The starting design was an antibody Fv directed against a DUF1883 domain-containing protein from Sphingobacterium. Residues are numbered sequentially along each chain shown.

Target sequence: MCSLRTLSQIGETLVTQAACCGVIHIWHNNLILRLSITGLRNFSKFLNGILFEADCVEFPSGEWKVIIDTPSPEIRFAMEQNEFSDFKHAVQQALLMHEVYVIMEN

Starting design: VH: EVQLVQSGAEVKKPGASVKVSCKASGYTLALGLLYWVRQAPGQGLEWIGEILADLRKTNFNEKFKSRATLTVDTSTSTAYLELSSLRSEDTAVYYCARFPPSYYWGQGTLVTVSS VL: DIQMTQSPSSLSASVGDRVTITCKASQNIDFLLAWFQQKPGKAPKGLIYSISNLQSGVPSRFSGSGSGTDFTLTISSLQPEDFATYYCQQWSSTSWTFGQGTKVEIK

In silico complex, binder last:
Amino acid sequence: MCSLRTLSQIGETLVTQAACCGVIHIWHNNLILRLSITGLRNFSKFLNGILFEADCVEFPSGEWKVIIDTPSPEIRFAMEQNEFSDFKHAVQQALLMHEVYVIMEN
Amino acid sequence: EVQLVQSGAEVKKPGASVKVSCKASGYTLALGLLYWVRQAPGQGLEWIGEILADLRKTNFNEKFKSRATLTVDTSTSTAYLELSSLRSEDTAVYYCARFPPSYYWGQGTLVTVSS
Amino acid sequence: DIQMTQSPSSLSASVGDRVTITCKASQNIDFLLAWFQQKPGKAPKGLIYSISNLQSGVPSRFSGSGSGTDFTLTISSLQPEDFATYYCQQWSSTSWTFGQGTKVEIK
Repeated sequence: MCSLRTLSQIGETLVTQAACCGVIHIWHNNLILRLSITGLRNFSKFLNGILFEADCVEFPSGEWKVIIDTPSPEIRFAMEQNEFSDFKHAVQQALLMHEVYVIMEN
Repeated sequence: EVQLVQSGAEVKKPGASVKVSCKASGYTLALGLLYWVRQAPGQGLEWIGEILADLRKTNFNEKFKSRATLTVDTSTSTAYLELSSLRSEDTAVYYCARFPPSYYWGQGTLVTVSS
Repeated sequence: DIQMTQSPSSLSASVGDRVTITCKASQNIDFLLAWFQQKPGKAPKGLIYSISNLQSGVPSRFSGSGSGTDFTLTISSLQPEDFATYYCQQWSSTSWTFGQGTKVEIK
């Protein structure tokens, strides 16, 4: 069993990395998104491009949410402002923490 | 609605520098990613670099890295591209743009480099 | 760098035609592909992001598809205002690269 290290945890979002293979898991509510480190960098870049005020859409329930694409085109997140802020920051912190670990291991 | 309004056209001599501004309205640059692209006459689009405004983190096309500077003034919601050591090949329309998912492009700034 | 190759470089079509433009990446770019339109003397206009998502205000006759390295922009019924140059663009690496463009001309 490959051990996991925590890269970040903010709100309902936990980001872990498997020690044996380096695979990244983003745990968000009932979903687990599996990424390579390159995938995490790309995903962070995508999230940094989203501005809630500019990109939110009104859902039938009257709520305003941003749509977050994933590598699986059939699956997208829909997040309200505070949820999106936490999610984005969790991914940003995870990438920074990964870079810190890389530096420390040199 | 988000708008990106750029500074006016500039005429420069070889060896000079140019600084193009891009002012955002309806959009806080401190929370966003802004990028710069140019288009020489009759040519396609060429990426210059990007800036993540809240962290002031930059990334550049290697071609421009030694000559380009990207800055932001969050109090005025204005981003700047400065390109030094201009040559005639730098004659182009320079665009600022917002990163996907929604592409918002500035109107473009023509920079002409001629003797 | 990731190379983006569009085909064709130009095409001629009539109003009402179905137009297909392809874009090939030199390596897998995940879902980080966009399409945009440009008319002479104008700034580019975004059409599609994340392979297939229409940007707000873009007519439903535009659609995008593909995965990995092979992507397609389709105009189901070409209109007079659609004669323009179309570009694909990837942003999955530390650098941005653009296809060379496809000029759609009236036949």

The Fv sat across a target helix bearing Asn42, Lys45, Phe46, Asn48 and Gly49. Heavy-chain Glu50 formed a salt bridge with target Lys45, while heavy-chain Arg98 paired with target Asp55 and hydrogen-bonded to the Gly49 backbone. Light-chain Phe31 lay against target Phe46, Asp69, Thr70 and Pro71, and light-chain Ser50 and Asn53 hydrogen-bonded to Asp69 on a target strand. All structures and outcomes described here were computed, and none was tested by experiment.

## Mutant 1

Light-chain S92Q+T94S altered CDR-L3, where Ser92 grazed target Asn42 and Thr94 had no steady contact. The mutant scored below the starting design. No reliable pose emerged, leaving the cause unclear.

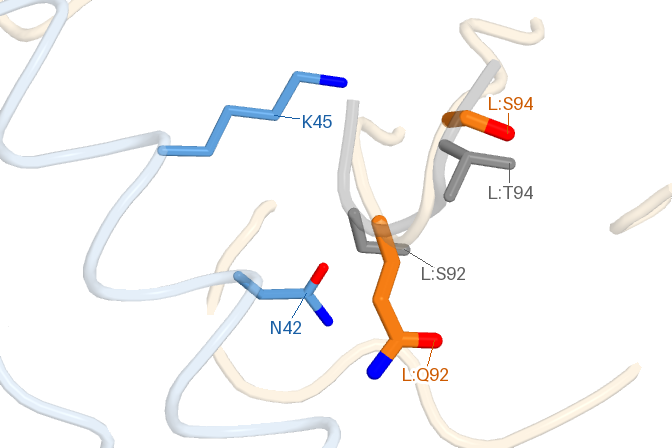
Light-chain S92Q+T94S near target Asn42 and Lys45, with old side chains in gray, new ones in orange and target residues in blue. Throughout, dashed lines are the polar contacts of just the one model drawn; some don't hold up in repeat predictions, and the text doesn't count them.

## Mutant 2

Heavy-chain S102T was paired with light-chain N53T. Ser102 had no steady contact, whereas Asn53 hydrogen-bonded to target Asp69. Predicted affinity was essentially unchanged, and the starting design was kept. Thr102 brushed target Asp55, Thr53 only skimmed Asp69 and Arg76, and light-chain Phe31 slipped off Asp69. The Asn53 hydrogen bond therefore seemed dispensable in this combination.

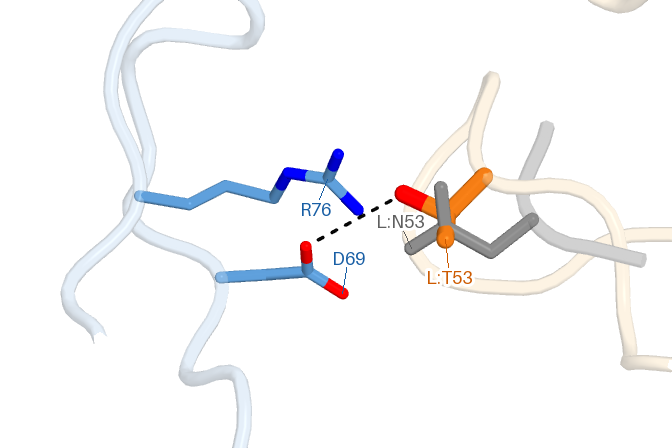
Light-chain N53T beside target Asp69 and Arg76.

## Mutant 3

Heavy-chain L31P+S102V replaced a CDR-H1 leucine that lightly touched target Leu51, along with the non-contacting Ser102. The calculation disfavored the pair and could not place the mutant with confidence. Proline may have distorted the loop, although the valine could also have been responsible.

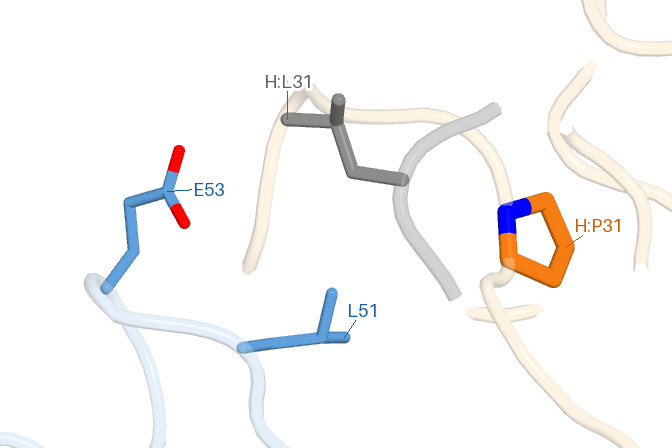
Heavy-chain L31P laid onto the earlier design's pose, near target Leu51 and Glu53.

## Mutant 4

In heavy-chain L52E+Y104R, the original Leu52 rested on target Asn48 and Tyr104 made no lasting contact. The mutant scored about level with the starting design, which remained the running best. Glu52 kept the packing and added a hydrogen bond to Asn48, and Arg104 formed a salt bridge with target Asp55. These interactions may only have repaid the cost of drawing charged groups out of water.

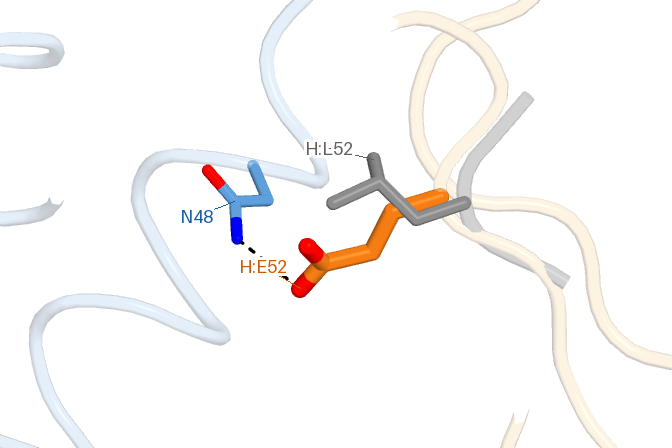
Heavy-chain L52E beside target Asn48.

## Mutant 5

Heavy-chain L31E+L33I exchanged two CDR-H1 leucines in marginal contact with the target, Leu31 at Leu51 and Leu33 at Lys45, Asn48 and Gly49. Predicted affinity rose, and the mutant became the running best. Glu31 formed a salt bridge with target Lys88, while Ile33 settled against the helix residues that leucine had only grazed. Heavy-chain Tyr35 gained packing on target Lys45 as light-chain Trp96 lost it. Both charge pairing and the fit of the β-branched side chain plausibly contributed.

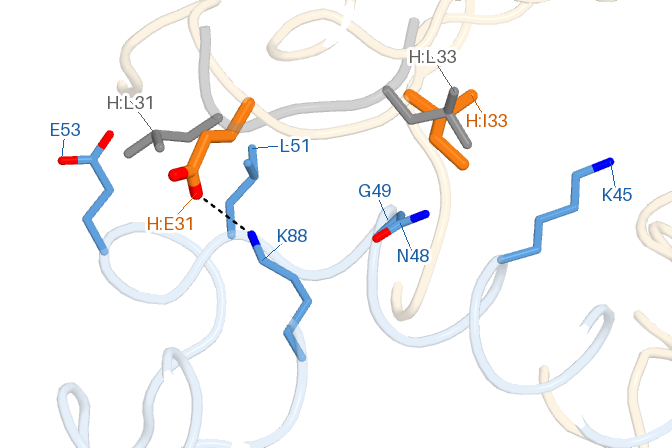
Heavy-chain L31E+L33I with target Lys45, Asn48, Gly49, Leu51, Glu53 and Lys88.

## Mutant 6

Heavy-chain E31K+P100Y changed the glutamate paired with target Lys88 and a CDR-H3 proline lying on target Phe46 and Gly49. The mutant scored far below the running best and had no dependable pose. Lysine would be expected to repel Lys88, and tyrosine may have been too large for a site so close to the helix.

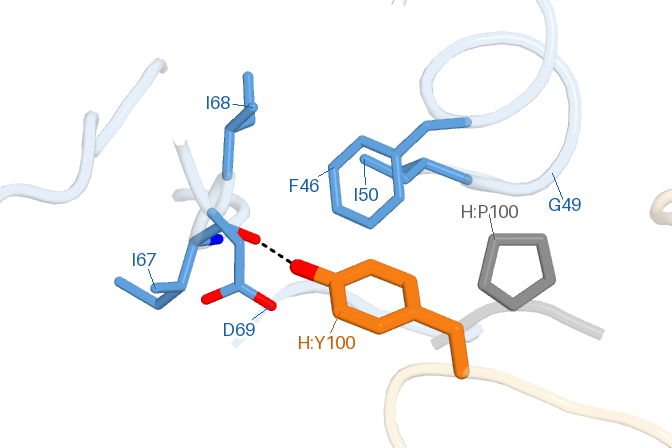
Heavy-chain P100Y with target Phe46, Gly49, Ile50, Ile67, Ile68 and Asp69.

## Mutant 7

Heavy-chain T28V+P100L varied the same proline together with Thr28, which made a backbone hydrogen bond to target Glu53. Predicted affinity fell sharply. Leu100 still covered target Phe46 and Gly49, but Val28 lost steady contact. Although light-chain Phe31 gained target Phe43, the heavy-chain Glu31 salt bridge disappeared, as did light-chain Ser50 packing on target Asp69 and a light-chain Ser93 hydrogen bond to target Asn42. Such scattered losses suggested a shift in how the Fv was seated.

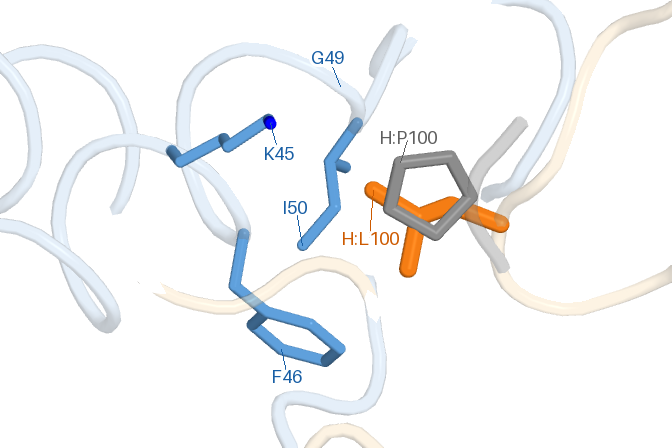
Heavy-chain P100L against target Lys45, Phe46, Gly49 and Ile50.

## Mutant 8

Light-chain L32N+S95V replaced Leu32, which packed on target Asn42, and Ser95, which brushed target Lys45. The mutant was predicted to bind more weakly. Asn32 scarcely reached Asn42, and Val95 had no steady partner. Light-chain Ser92 and Trp96 gained contacts, but light-chain Phe31 left target Phe46, and heavy-chain Tyr35 and Leu52 lost their packing on the helix. Removing the nonpolar leucine may have loosened this patch.

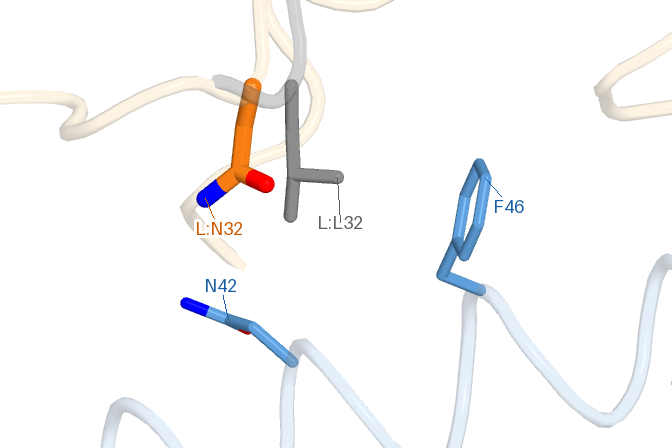
Light-chain L32N near target Asn42 and Phe46.

## Mutant 9

Heavy-chain P100V was combined with light-chain S93T. Pro100 lay on target Phe46 and Gly49, while Ser93 packed on target Arg41 and hydrogen-bonded to Asn42. This pair was disfavored by the calculation. Val100 preserved the proline's contacts, but Thr93 retained only a backbone hydrogen bond to Asn42, and heavy-chain Tyr35 left target Lys45. Every replacement of Pro100 had accompanied a decline, suggesting that its ring helped shape the loop, although it was never changed alone.

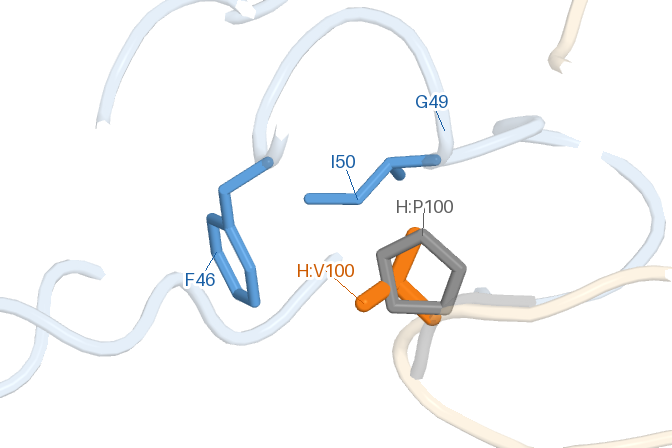
Heavy-chain P100V against target Phe46, Gly49 and Ile50.

## Mutant 10

Light-chain F31Y+S92R involved Phe31, nestled among target Phe46, Asp69, Thr70 and Pro71, and Ser92, which now made a backbone hydrogen bond to target Lys45. Predicted affinity dropped steeply, and no convincing pose was found. The tyrosine hydroxyl may have lacked room, or the arginine may have been repelled by Lys45.

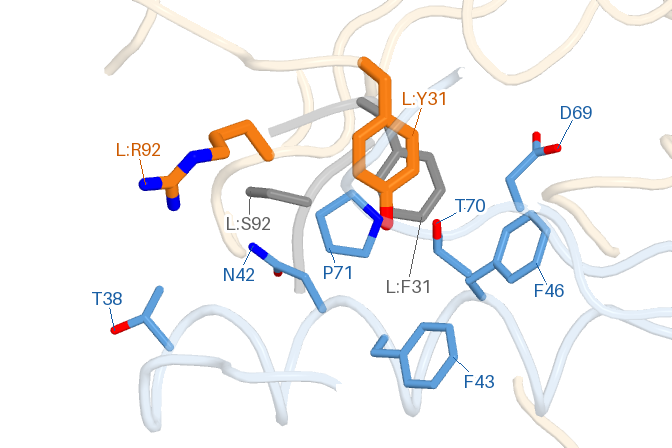
Light-chain F31Y+S92R with target Thr38, Asn42, Phe43, Phe46, Asp69, Thr70 and Pro71.

## Mutant 11

Light-chain N53S+S92D changed Asn53, hydrogen-bonded to target Asp69, and Ser92, with its backbone bond to target Lys45. The mutant scored above the running best and replaced it. Both bonds survived, and light-chain Phe31 and Leu32 gained packing on target Phe43 and Phe46, respectively, although light-chain Ser93 lost a hydrogen bond to target Asn42. The smaller Ser53 may have allowed closer seating. A short acidic residue may also have suited the neighborhood of Lys45 better than the longer glutamine or arginine tried earlier, though no salt bridge appeared.

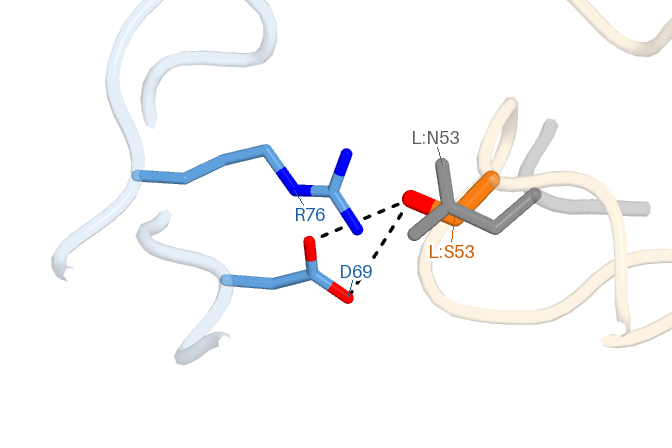
Light-chain N53S beside target Asp69 and Arg76.

## Mutant 12

Light-chain S52M+S53F replaced two CDR-L2 serines, the first grazing target Pro73 and the second hydrogen-bonded to target Asp69. The calculation disfavored this mutant. Met52 packed on Pro73 and Phe53 on Asp69 and Arg76, but the hydrogen bond was gone. Light-chain Ser93 regained its bond to target Asn42 while light-chain Asp30 lost one, and light-chain Leu32 left target Phe46. Nonpolar bulk probably made a poor cover for this charged surface.

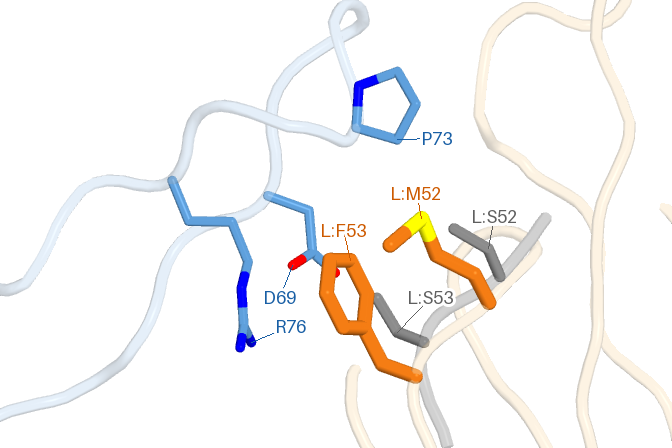
Light-chain S52M+S53F with target Asp69, Pro73 and Arg76.

## Mutant 13

In heavy-chain D54E+P101S, the original Asp54 of CDR-H2 had no steady contact, and Pro101 packed on target Ile50 and Asp55. The mutant was predicted to bind more tightly and was carried forward. Glu54 formed a salt bridge with target Lys88 and a hydrogen bond to His89, presumably because its extra methylene supplied the reach. Ser101 only brushed Asp55, but light-chain Tyr49 gained packing on target Phe46 and light-chain Ser93 recovered its hydrogen bond to target Asn42. The serine's share in the gain could not be separated.

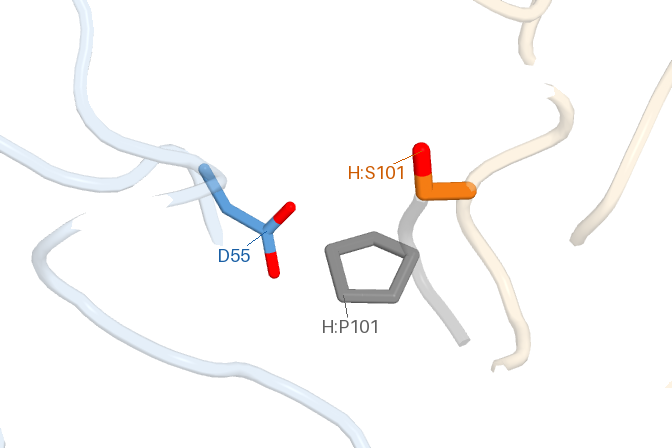
Heavy-chain P101S near target Asp55, with the old binder laid onto the new pose.

## Mutant 14

Heavy-chain I33L was joined by light-chain S50N. Ile33 packed on target Lys45, Asn48 and Gly49, and Ser50 hydrogen-bonded to target Asp69. Predicted affinity fell. Leu33 gained a backbone hydrogen bond with Asn48 but lost Gly49, while Asn50 kept the Asp69 bond and reached target Phe46. Light-chain contacts around target Asn42 were rearranged, light-chain Phe31 left Asp69, and heavy-chain Tyr35 left Lys45. As in the starting design, leucine appeared to fit the helix less well than isoleucine.

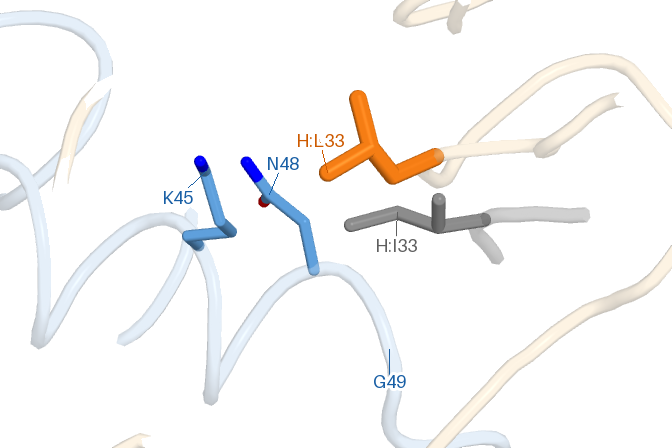
Heavy-chain I33L against target Lys45, Asn48 and Gly49.

## Mutant 15

Heavy-chain L52G+R98L altered Leu52, which rested on target Asn48, and Arg98, which engaged target Asp55, Leu51 and the Gly49 backbone. The result scored below the running best. Gly52 had no steady contact, Leu98 merely grazed Leu51, and light-chain Asp30 lost packing on target Asn42. The likely explanation was that neither replacement could reproduce the original interactions, particularly the arginine's salt bridge and hydrogen bond.

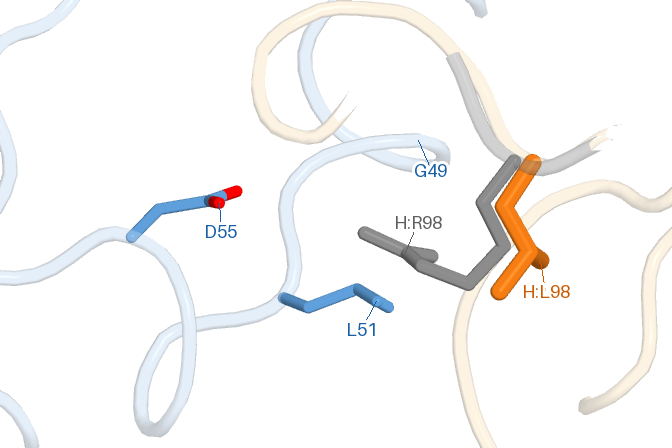
Heavy-chain R98L near target Gly49, Leu51 and Asp55.

## Mutant 16

Heavy-chain G32N was paired with light-chain D30T. Gly32 skimmed target Asn48 and Leu51, while Asp30 packed against and hydrogen-bonded to target Asn42. The mutant was predicted to bind much more weakly. Asn32 bonded to the target backbone at Asn48 and Ile50 and packed on Leu51, and light-chain Asp92 and Ser93 gained backbone bonds. However, Thr30 lost steady contact, and heavy-chain Glu31, Ile33 and Tyr35 lost target Lys88, Gly49 and Lys45, respectively. A side chain in place of glycine may have displaced CDR-H1, compounding the loss of Asp30.

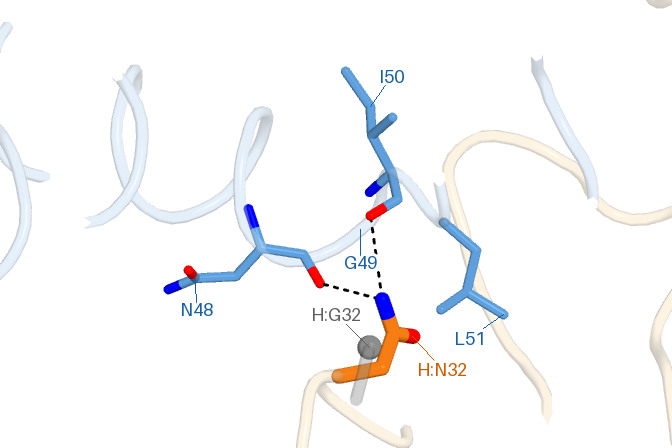
Heavy-chain G32N with target Asn48, Gly49, Ile50 and Leu51.

## Mutant 17

Heavy-chain L52F+Y104F replaced Leu52, lying on target Asn48, and Tyr104, which had no steady contact. The mutant was disfavored by the calculation. Phe52 still packed on Asn48 and Phe104 found no partner, but heavy-chain Glu31 and Glu54 both lost target Lys88, and heavy-chain Ile33 left target Gly49. The ring at position 52 may have wedged these loops away. With glutamate tolerated and glycine disfavored, the site seemed to suit an intermediate size.

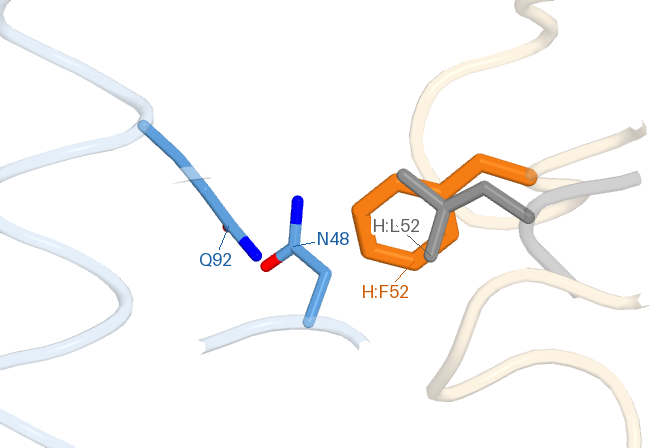
Heavy-chain L52F near target Asn48 and Gln92.

## The final design and the target's preferences

Mutant 13 was the best design overall, combining heavy-chain L31E+L33I+D54E+P101S with light-chain N53S+S92D. It scored far above the starting design, and its interface was predicted with confidence.

Final design: VH: EVQLVQSGAEVKKPGASVKVSCKASGYTLAEGILYWVRQAPGQGLEWIGEILAELRKTNFNEKFKSRATLTVDTSTSTAYLELSSLRSEDTAVYYCARFPSSYYWGQGTLVTVSS VL: DIQMTQSPSSLSASVGDRVTITCKASQNIDFLLAWFQQKPGKAPKGLIYSISSLQSGVPSRFSGSGSGTDFTLTISSLQPEDFATYYCQQWDSTSWTFGQGTKVEIK

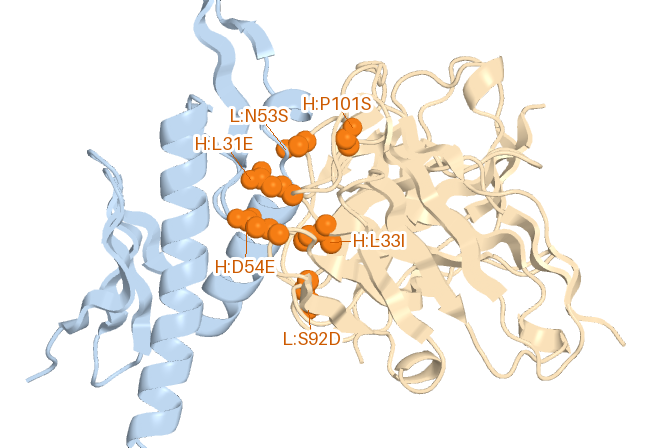
The whole final complex, with the target in pale blue, the binder in pale orange and side chains differing from the start as orange spheres.

Because substitutions came in pairs, preferences at individual positions remained inferences. The predictions favored close packing along the target helix, with charge pairing around it. In the heavy chain, this meant Ile33 and Pro100 against target Gly49, a medium-sized residue at position 52 on target Asn48, glutamates at 31 and 54 for target Lys88, and Arg98 for target Asp55. Heavy-chain Glu50 paired with target Lys45 but was never varied.

In the light chain, the favored design placed nonpolar Phe31 and Leu32, with aromatic Tyr49 and Trp91, around target Phe46. It offered Asp30 and Ser93 to target Asn42, small hydroxyl side chains at 50 and 53 to target Asp69, and a short acidic residue at 92 near target Lys45.

The predictions argued against positive charge facing target Lys45 or Lys88, bulky nonpolar groups over target Asp69 and Arg76, and replacement of heavy-chain Gly32 or Pro100. Above all, they favored substitutions that preserved the surrounding interface, since a new local contact seldom made up for those lost elsewhere.